Biochemist: The target is adenylylsulfate reductase subunit alpha: MRAPQQRWAESGDGVSPREMEEKLQSVMDEYAGGIKTFYEISKARLKIAGKEVEKLKGQTQFLIARDLHELNLAHEVIDRIDVAHVLIKHLLHRRETRWPGFTTNQDYPERDDEEWLKFVNTRLNPETGDVEIVERPYSQVVS

The starting minibinder is: DDEMFDEAEEVSREYGAPVVMLADDGTVVLVFDSAVEPSSDALVIRYILFGDAEPVSRRKGRRIYVFRARR

This is the structural model for those sequences.
Amino acid sequence: MRAPQQRWAESGDGVSPREMEEKLQSVMDEYAGGIKTFYEISKARLKIAGKEVEKLKGQTQFLIARDLHELNLAHEVIDRIDVAHVLIKHLLHRRETRWPGFTTNQDYPERDDEEWLKFVNTRLNPETGDVEIVERPYSQVVS
Amino acid sequence: DDEMFDEAEEVSREYGAPVVMLADDGTVVLVFDSAVEPSSDALVIRYILFGDAEPVSRRKGRRIYVFRARR
């Protein structure tokens, strides 16, 4: 979904970038480690967050921008939705709590350097919607 | 072997922070460095919630953001 500007002149009942931002903030805060949940994540909540973020991604086709400022905001919020999508998949994959007090995984409350002290990267394939997770060695810490 | 991951990891190590790369075709790459303090999770979540990121564009057609705490 790459064309919010296609709708800014055609629809009076679209979604503003600020409205979309508020929806994203609500989803992440409730289900994916925001302040409302004291930076806590869990498998159950992340699955809900994933479904809600996919819904928001679909709604981006209804974004409207009435000026250049709103057009920039629209692009920014679309980026943030895409990053939320991949982050949620990453968090479901990485089974540990690295820095208690900053993000706490309720299902895996312990730090696990043996398994997870590495790059844990994600890539979204825009054609399939699949998210690839690639674990890459962090060799300077494996000494 | 993956050029996008390699480029994003290089930027991540240079800035000591998690990085996202967004391509014009809709590809999204997130580099997540377990050694970043505070947690990379928290920094990326803060970006998602508030849009707090530093752009570091290195190539046309790719947008790169570094997720560092604001001063």
């Amino acid at each position: 979904m790459r064309a919010p500007q296609q709708r800014w002149a055609e629809s009076g009942d679209g979604v503003s970038p600020r409205e979309m931002e508020e929806k994203l903030q609500s989803v992440m805060d409730e289900y994916a480690g925001g302040i409302k949940t004291f930076y806590e994540i869990s498998k159950a909540r992340l699955k809900i967050a994933g479904k809600e973020v996919e819904k928001l991604k679909g709604q981006t086709q209804f974004l409207i921008a009435r000026d250049l400022h709103e057009l920039n905001l629209a692009h920014e919020v679309i980026d943030r939705i895409d990053v939320a999508h991949v982050l949620i998949k990453h968090l479901l994959h990485r089974r540990e709590t690295r820095w208690p007090g900053f993000t706490t995984n309720q299902d895996y409350p312990e730090r696990d350097d043996e398994e997870w002290l590495k790059f844990v990267n994600t890539r979204l394939n825009p054609e399939t919607g699949d998210v690839e997770i690639v674990e890459r060695p962090y060799s300077q810490v494996v000494s | 072997d993956d050029e996008m991951f390699d480029e994003a990891e290089e930027v991540s190590r240079e800035y000591g922070a998690p990085v996202v790369m967004l391509a014009d075709d809709g590809t999204v790459v997130l580099v997540f460095d377990s050694a970043v303090e505070p947690s990379s999770d928290a920094l990326v979540i803060r970006y998602i919630l508030f849009g707090d990121a530093e752009p570091v564009s290195r190539r046309k057609g790719r947008r790169i953001y570094v997720f560092r705490a604001r001063r």

Structural biologist: Every structure and change in binding here is computed, not measured.

Biochemist: What does D33E/S39D/Y65R do?

Structural biologist: It is predicted to diminish binding greatly. Binder Glu33 preserves the contacts with target Phe119 and Tyr138, but Asp39 loses target Trp99, and Arg65 sits near target Arg80, where repulsion is plausible. The starting design remains the reference.

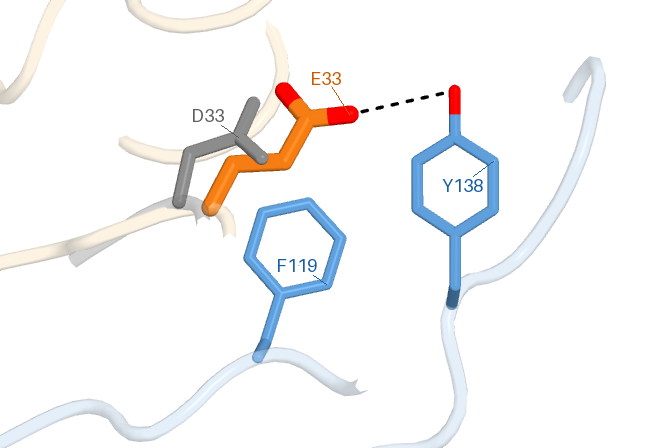
D33E beside target Phe119 and Tyr138, with the old side chain gray, the new one orange and target residues blue. Throughout, dashed lines are the polar contacts of just the one model drawn; the text follows the consensus of the predictions, so the two can differ.

Biochemist: And F5R/L49M?

Structural biologist: This pair is predicted to boost binding and becomes the reference. In the binder's first helix, Phe5 only packs against the target, whereas Arg5 adds hydrogen bonds to target Asn121 and a salt bridge to Glu132, despite nearby Arg123 and Arg136. In the second helix, flexible Met49 reaches beyond target Gln25 to Met28 and Asp29. Either substitution could be responsible.

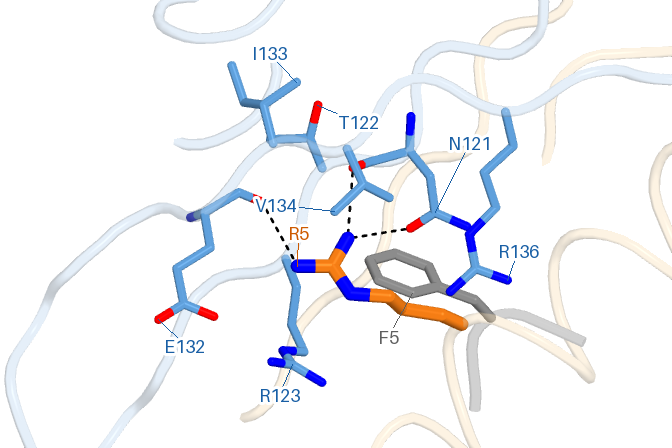
F5R among target Asn121, Arg123, Glu132 and Arg136.

Biochemist: How about F32T/F50Y?

Structural biologist: Predicted binding is essentially unchanged, so the reference stays. Binder Thr32 retains target His90 but loses Arg94 and a backbone hydrogen bond to Val120. Tyr50 only grazes the target, where Phe50 rests against Gln25 and Ile35. Neither phenylalanine appears essential.

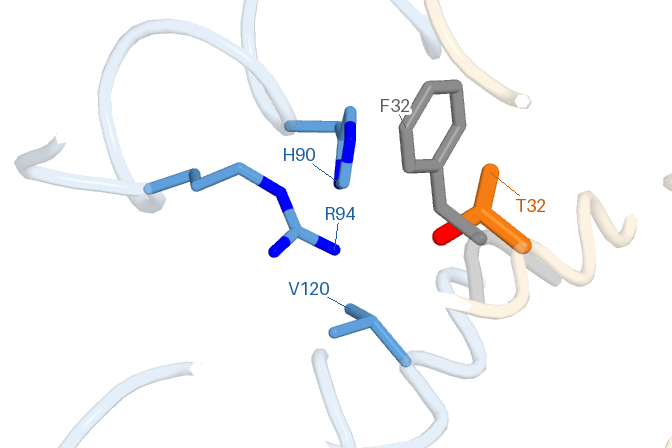
F32T with target His90, Arg94 and Val120.

Biochemist: What comes of V36W/P38F?

Structural biologist: A large drop in binding is predicted. In this binder loop, Trp36 skims target Trp99 as valine does, and Phe38 keeps proline's partners, target Trp99 and Phe102. Those contacts don't explain the drop, though losing proline might loosen the loop.

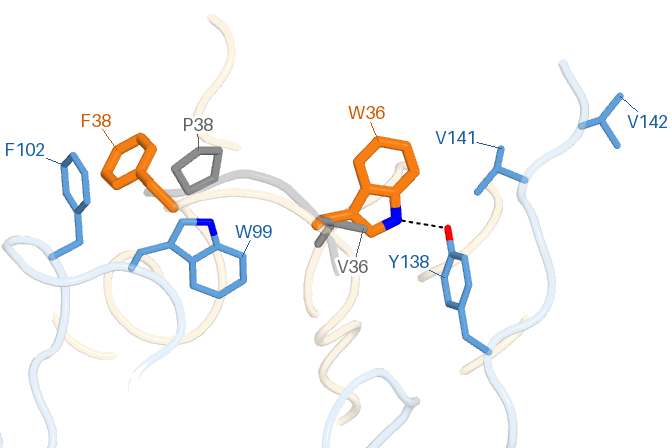
V36W/P38F near target Trp99 and Phe102.

Biochemist: And V36W combined with V31L?

Structural biologist: That is predicted to diminish binding sharply. Binder Trp36 now meets target Val141, but Leu31, on the strand that pairs with the target, loses valine's contact with target Phe119. Binder Arg5 also sheds hydrogen bonds. Both designs containing Trp36 fare badly, though neither isolates it.

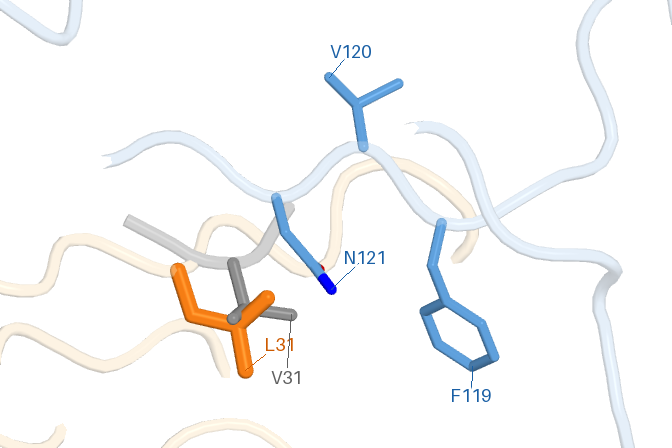
V31L against target Phe119, Val120 and Asn121.

Biochemist: What about D33Y/A42M/R46G?

Structural biologist: The prediction is greatly diminished binding. Binder Tyr33 gains a hydrogen bond to target Tyr138, but Met42 and Gly46 give up target Tyr39 and Ile35, respectively. Binder Asp41 loses its salt bridge to target Arg94. Glycine may also destabilize the second helix.

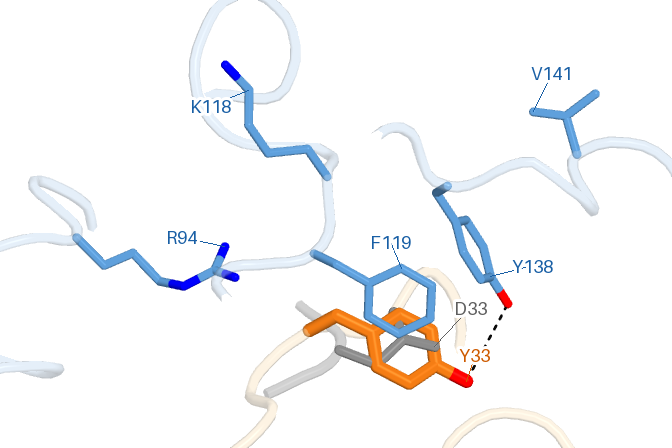
D33Y beside target Phe119 and Tyr138.

Biochemist: How does T27F/S34D fare?

Structural biologist: It is predicted to diminish binding severely, with no reliable docked arrangement. In the reference, binder Thr27 lies against target Arg123, and Ser34 hydrogen-bonds to the backbone of target Trp116 and Lys118. Aspartate might suit that site poorly because its carboxylate cannot donate hydrogen bonds.

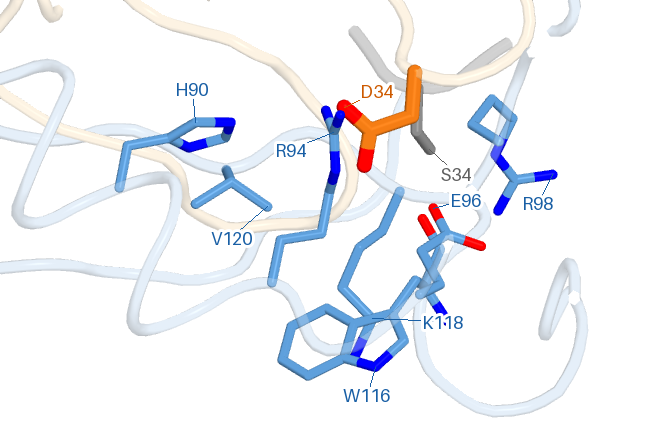
S34D laid onto the earlier design's pose, near target Arg98, Trp116 and Lys118.

Biochemist: And R13P/L30A/A42S?

Structural biologist: Predicted binding falls steeply, and the binder's placement is uncertain. Alanine would remove most of binder Leu30's packing against target Val86, Leu87 and His90. Proline could distort the helix where Arg13 meets target Phe119, while Ser42 replaces an alanine touching target Tyr39.

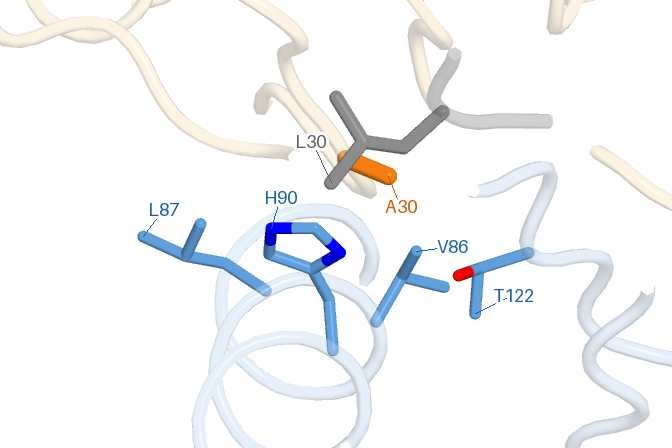
L30A overlaid on the earlier design's pose, with target Val86, Leu87 and His90.

Biochemist: What happens with A35I/S39Q/I48M?

Structural biologist: They are predicted to diminish binding substantially. Binder Ile35 touches more of the target than alanine does, and Gln39 keeps target Phe102. Met48, however, loses isoleucine's contacts with target Leu24 and Leu87, suggesting that the branched shape fits this hydrophobic patch better. Binder Arg5 also loses hydrogen bonds to target Asn121.

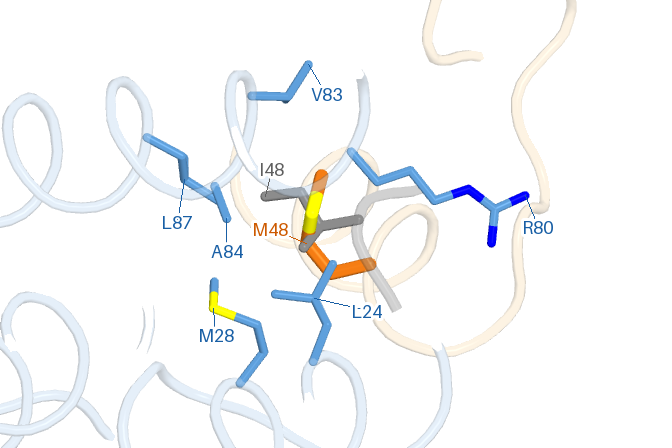
I48M among target Leu24, Met28, Val83 and Leu87.

Biochemist: And V28K/I45V/F50V?

Structural biologist: Binding is predicted to diminish drastically, and no trustworthy complex emerges. Lys28 would put a charge where binder Val28 nestles against target Val86 and Leu124. The smaller valines could also weaken packing, at binder position 45 against target Gly33 and Tyr39, and at 50 against Gln25 and Ile35.

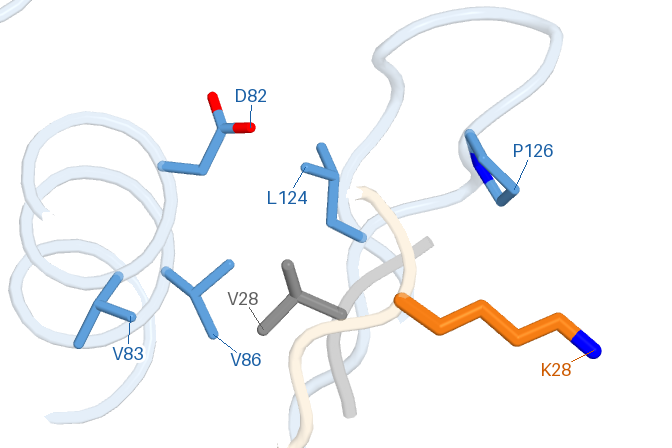
V28K near target Asp82, Val86 and Leu124.

Biochemist: What does T27M/A42V/Y47Q give?

Structural biologist: A large predicted loss of binding, without a dependable pose. Glutamine removes the ring that binder Tyr47 lays against target Arg80 and Val83. Met27 and Val42 add bulk where the reference meets target Arg123 and Tyr39. Their individual effects are unclear.

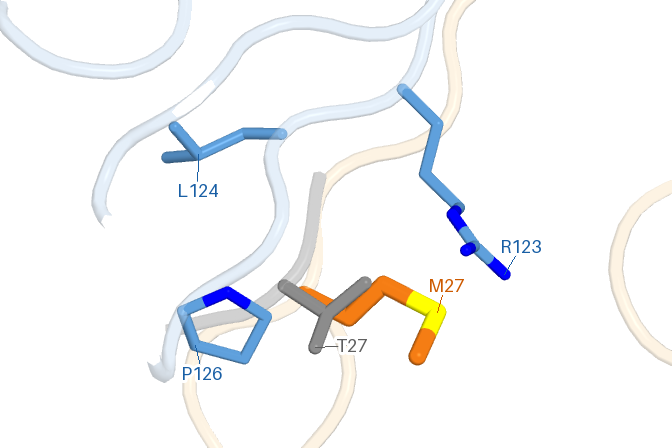
T27M beside target Arg123, Leu124 and Pro126.

Biochemist: How about R5W/D25M/D41S?

Structural biologist: This design is predicted to diminish binding heavily. Binder Trp5 packs much like the original phenylalanine, lacking arginine's hydrogen bonds and salt bridge. Ser41 forfeits the salt bridge to target Arg94, and Met25, like aspartate, hardly reaches target Pro126. The lost polar contacts are a plausible cause.

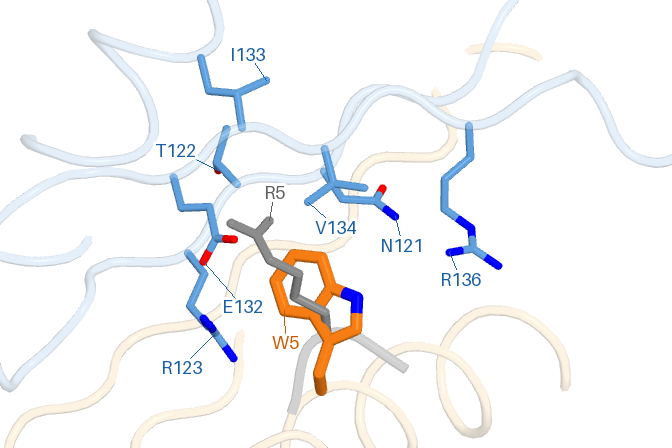
R5W with target Asn121, Arg123, Glu132 and Val134.

Biochemist: And D1S/S34P/F50Y?

Structural biologist: Together they are predicted to boost binding, making this the reference. Binder Pro34 trades serine's hydrogen bonds for packing against target Leu117, Lys118, Phe119 and Tyr138, plus a backbone hydrogen bond to Arg98. Ser1 loses contact with target Arg123, and Tyr50 only brushes the target. Proline is the likeliest contributor, perhaps by also stiffening the loop, but it isn't tested alone.

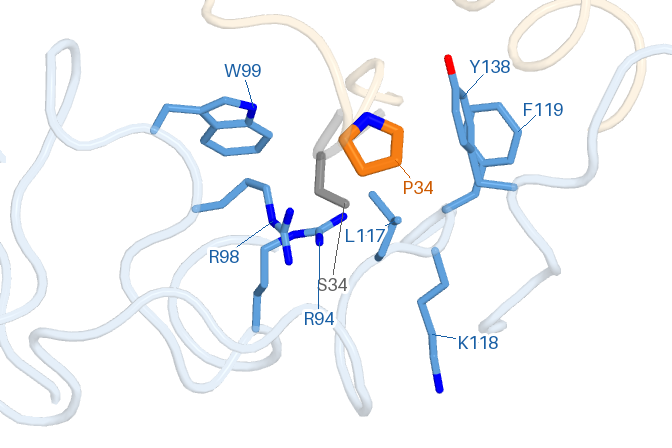
S34P among target Arg98, Leu117, Lys118, Phe119 and Tyr138.

Biochemist: What follows from T27E/V28H?

Structural biologist: Binding is predicted to diminish greatly. Binder Glu27 gains a salt bridge to target Arg123, but Asp2 loses its own. His28 loses both packing and backbone pairing with target Leu124. As with lysine, a larger polar residue may fit poorly at this strand position.

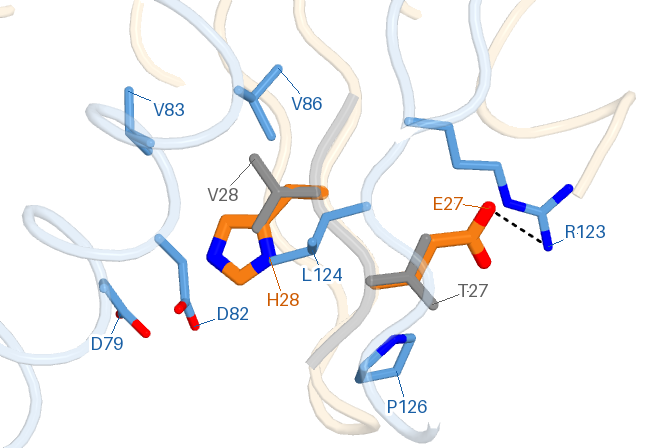
T27E/V28H near target Asp82, Arg123 and Leu124.

Biochemist: And R5K/V31L/L43P?

Structural biologist: Predicted binding is much weaker. Binder Lys5 holds no lasting target contact, suggesting that positive charge cannot replace arginine's multiple hydrogen-bond donors. Leu31 shifts from target Asn121 to Phe119, and Pro43 gains a contact with target Phe102.

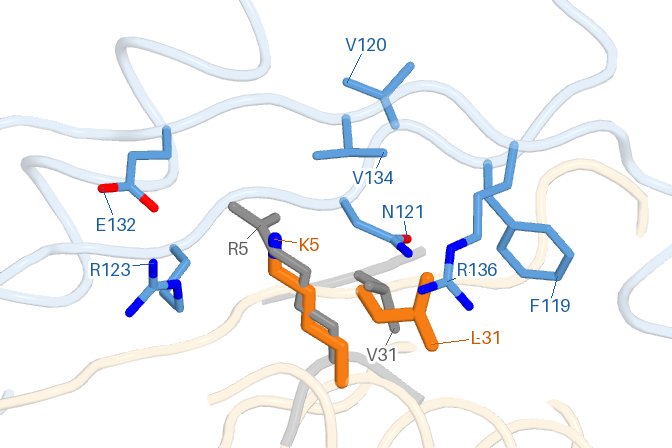
R5K/V31L with target Phe119, Asn121, Arg123 and Glu132.

Biochemist: What about S12N/F32W/E37N?

Structural biologist: It is predicted to diminish binding. Binder Trp32 picks up target Arg94, Arg98 and a backbone bond to Val120, but abandons Leu87, Trp99 and Phe102. Asn37 loses glutamate's hydrogen bonds to the backbone of target Gly101 and Phe102, while Asn12 merely grazes target Phe119. A looser hold on the target's aromatic loop may be the reason.

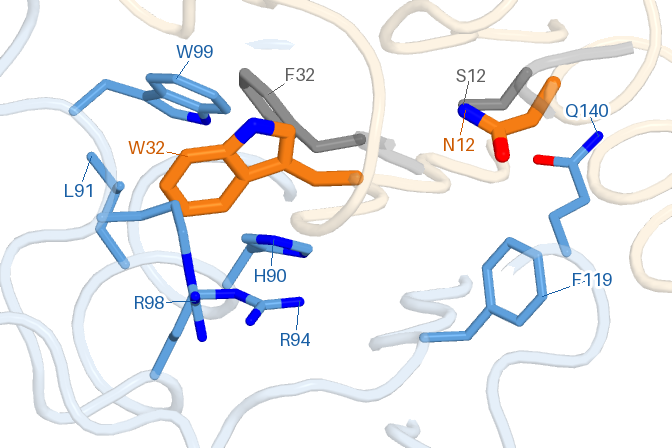
S12N/F32W near target His90, Arg94, Trp99 and Phe119.

Biochemist: Which design is best overall?

Structural biologist: D1S/F5R/S34P/L49M/F50Y is predicted to boost binding greatly over the start, with a confidently modelled interface. Its sequence is: SDEMRDEAEEVSREYGAPVVMLADDGTVVLVFDPAVEPSSDALVIRYIMYGDAEPVSRRKGRRIYVFRARR

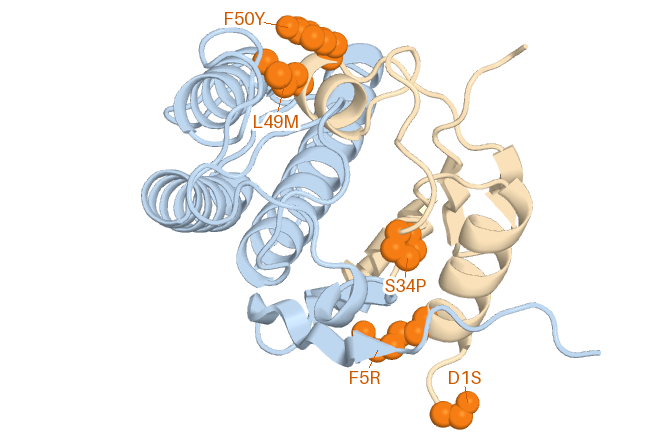
The final complex, with the target pale blue, the binder pale orange and side chains that differ from the start as orange spheres.

Biochemist: So what does this target want from a binder?

Structural biologist: Since the substitutions come in groups, the lessons for single positions are inferences. The predictions favor a binder strand with aliphatic Val28 and Leu30, pairing with the backbone of target Leu124 and Thr122. On the target's helices, they favor aromatic Tyr47, branched Ile48 and flexible Met49 from the binder, covering the patch around target Met28, Val83 and Leu87.

At target Asn121 they favor binder Arg5 as a hydrogen-bond donor, with acidic Asp2, Asp6 and Glu9 meeting target Arg123 and Arg136. In the binder's loop, they favor Pro34 against target Phe119 and Tyr138, and Glu37 and Pro38 beside target Trp99 and Phe102.

They disfavor designs with large polar residues at binder position 28, a shortened side chain at 30, leucine at 31, tryptophan at 36, or lysine or tryptophan replacing Arg5.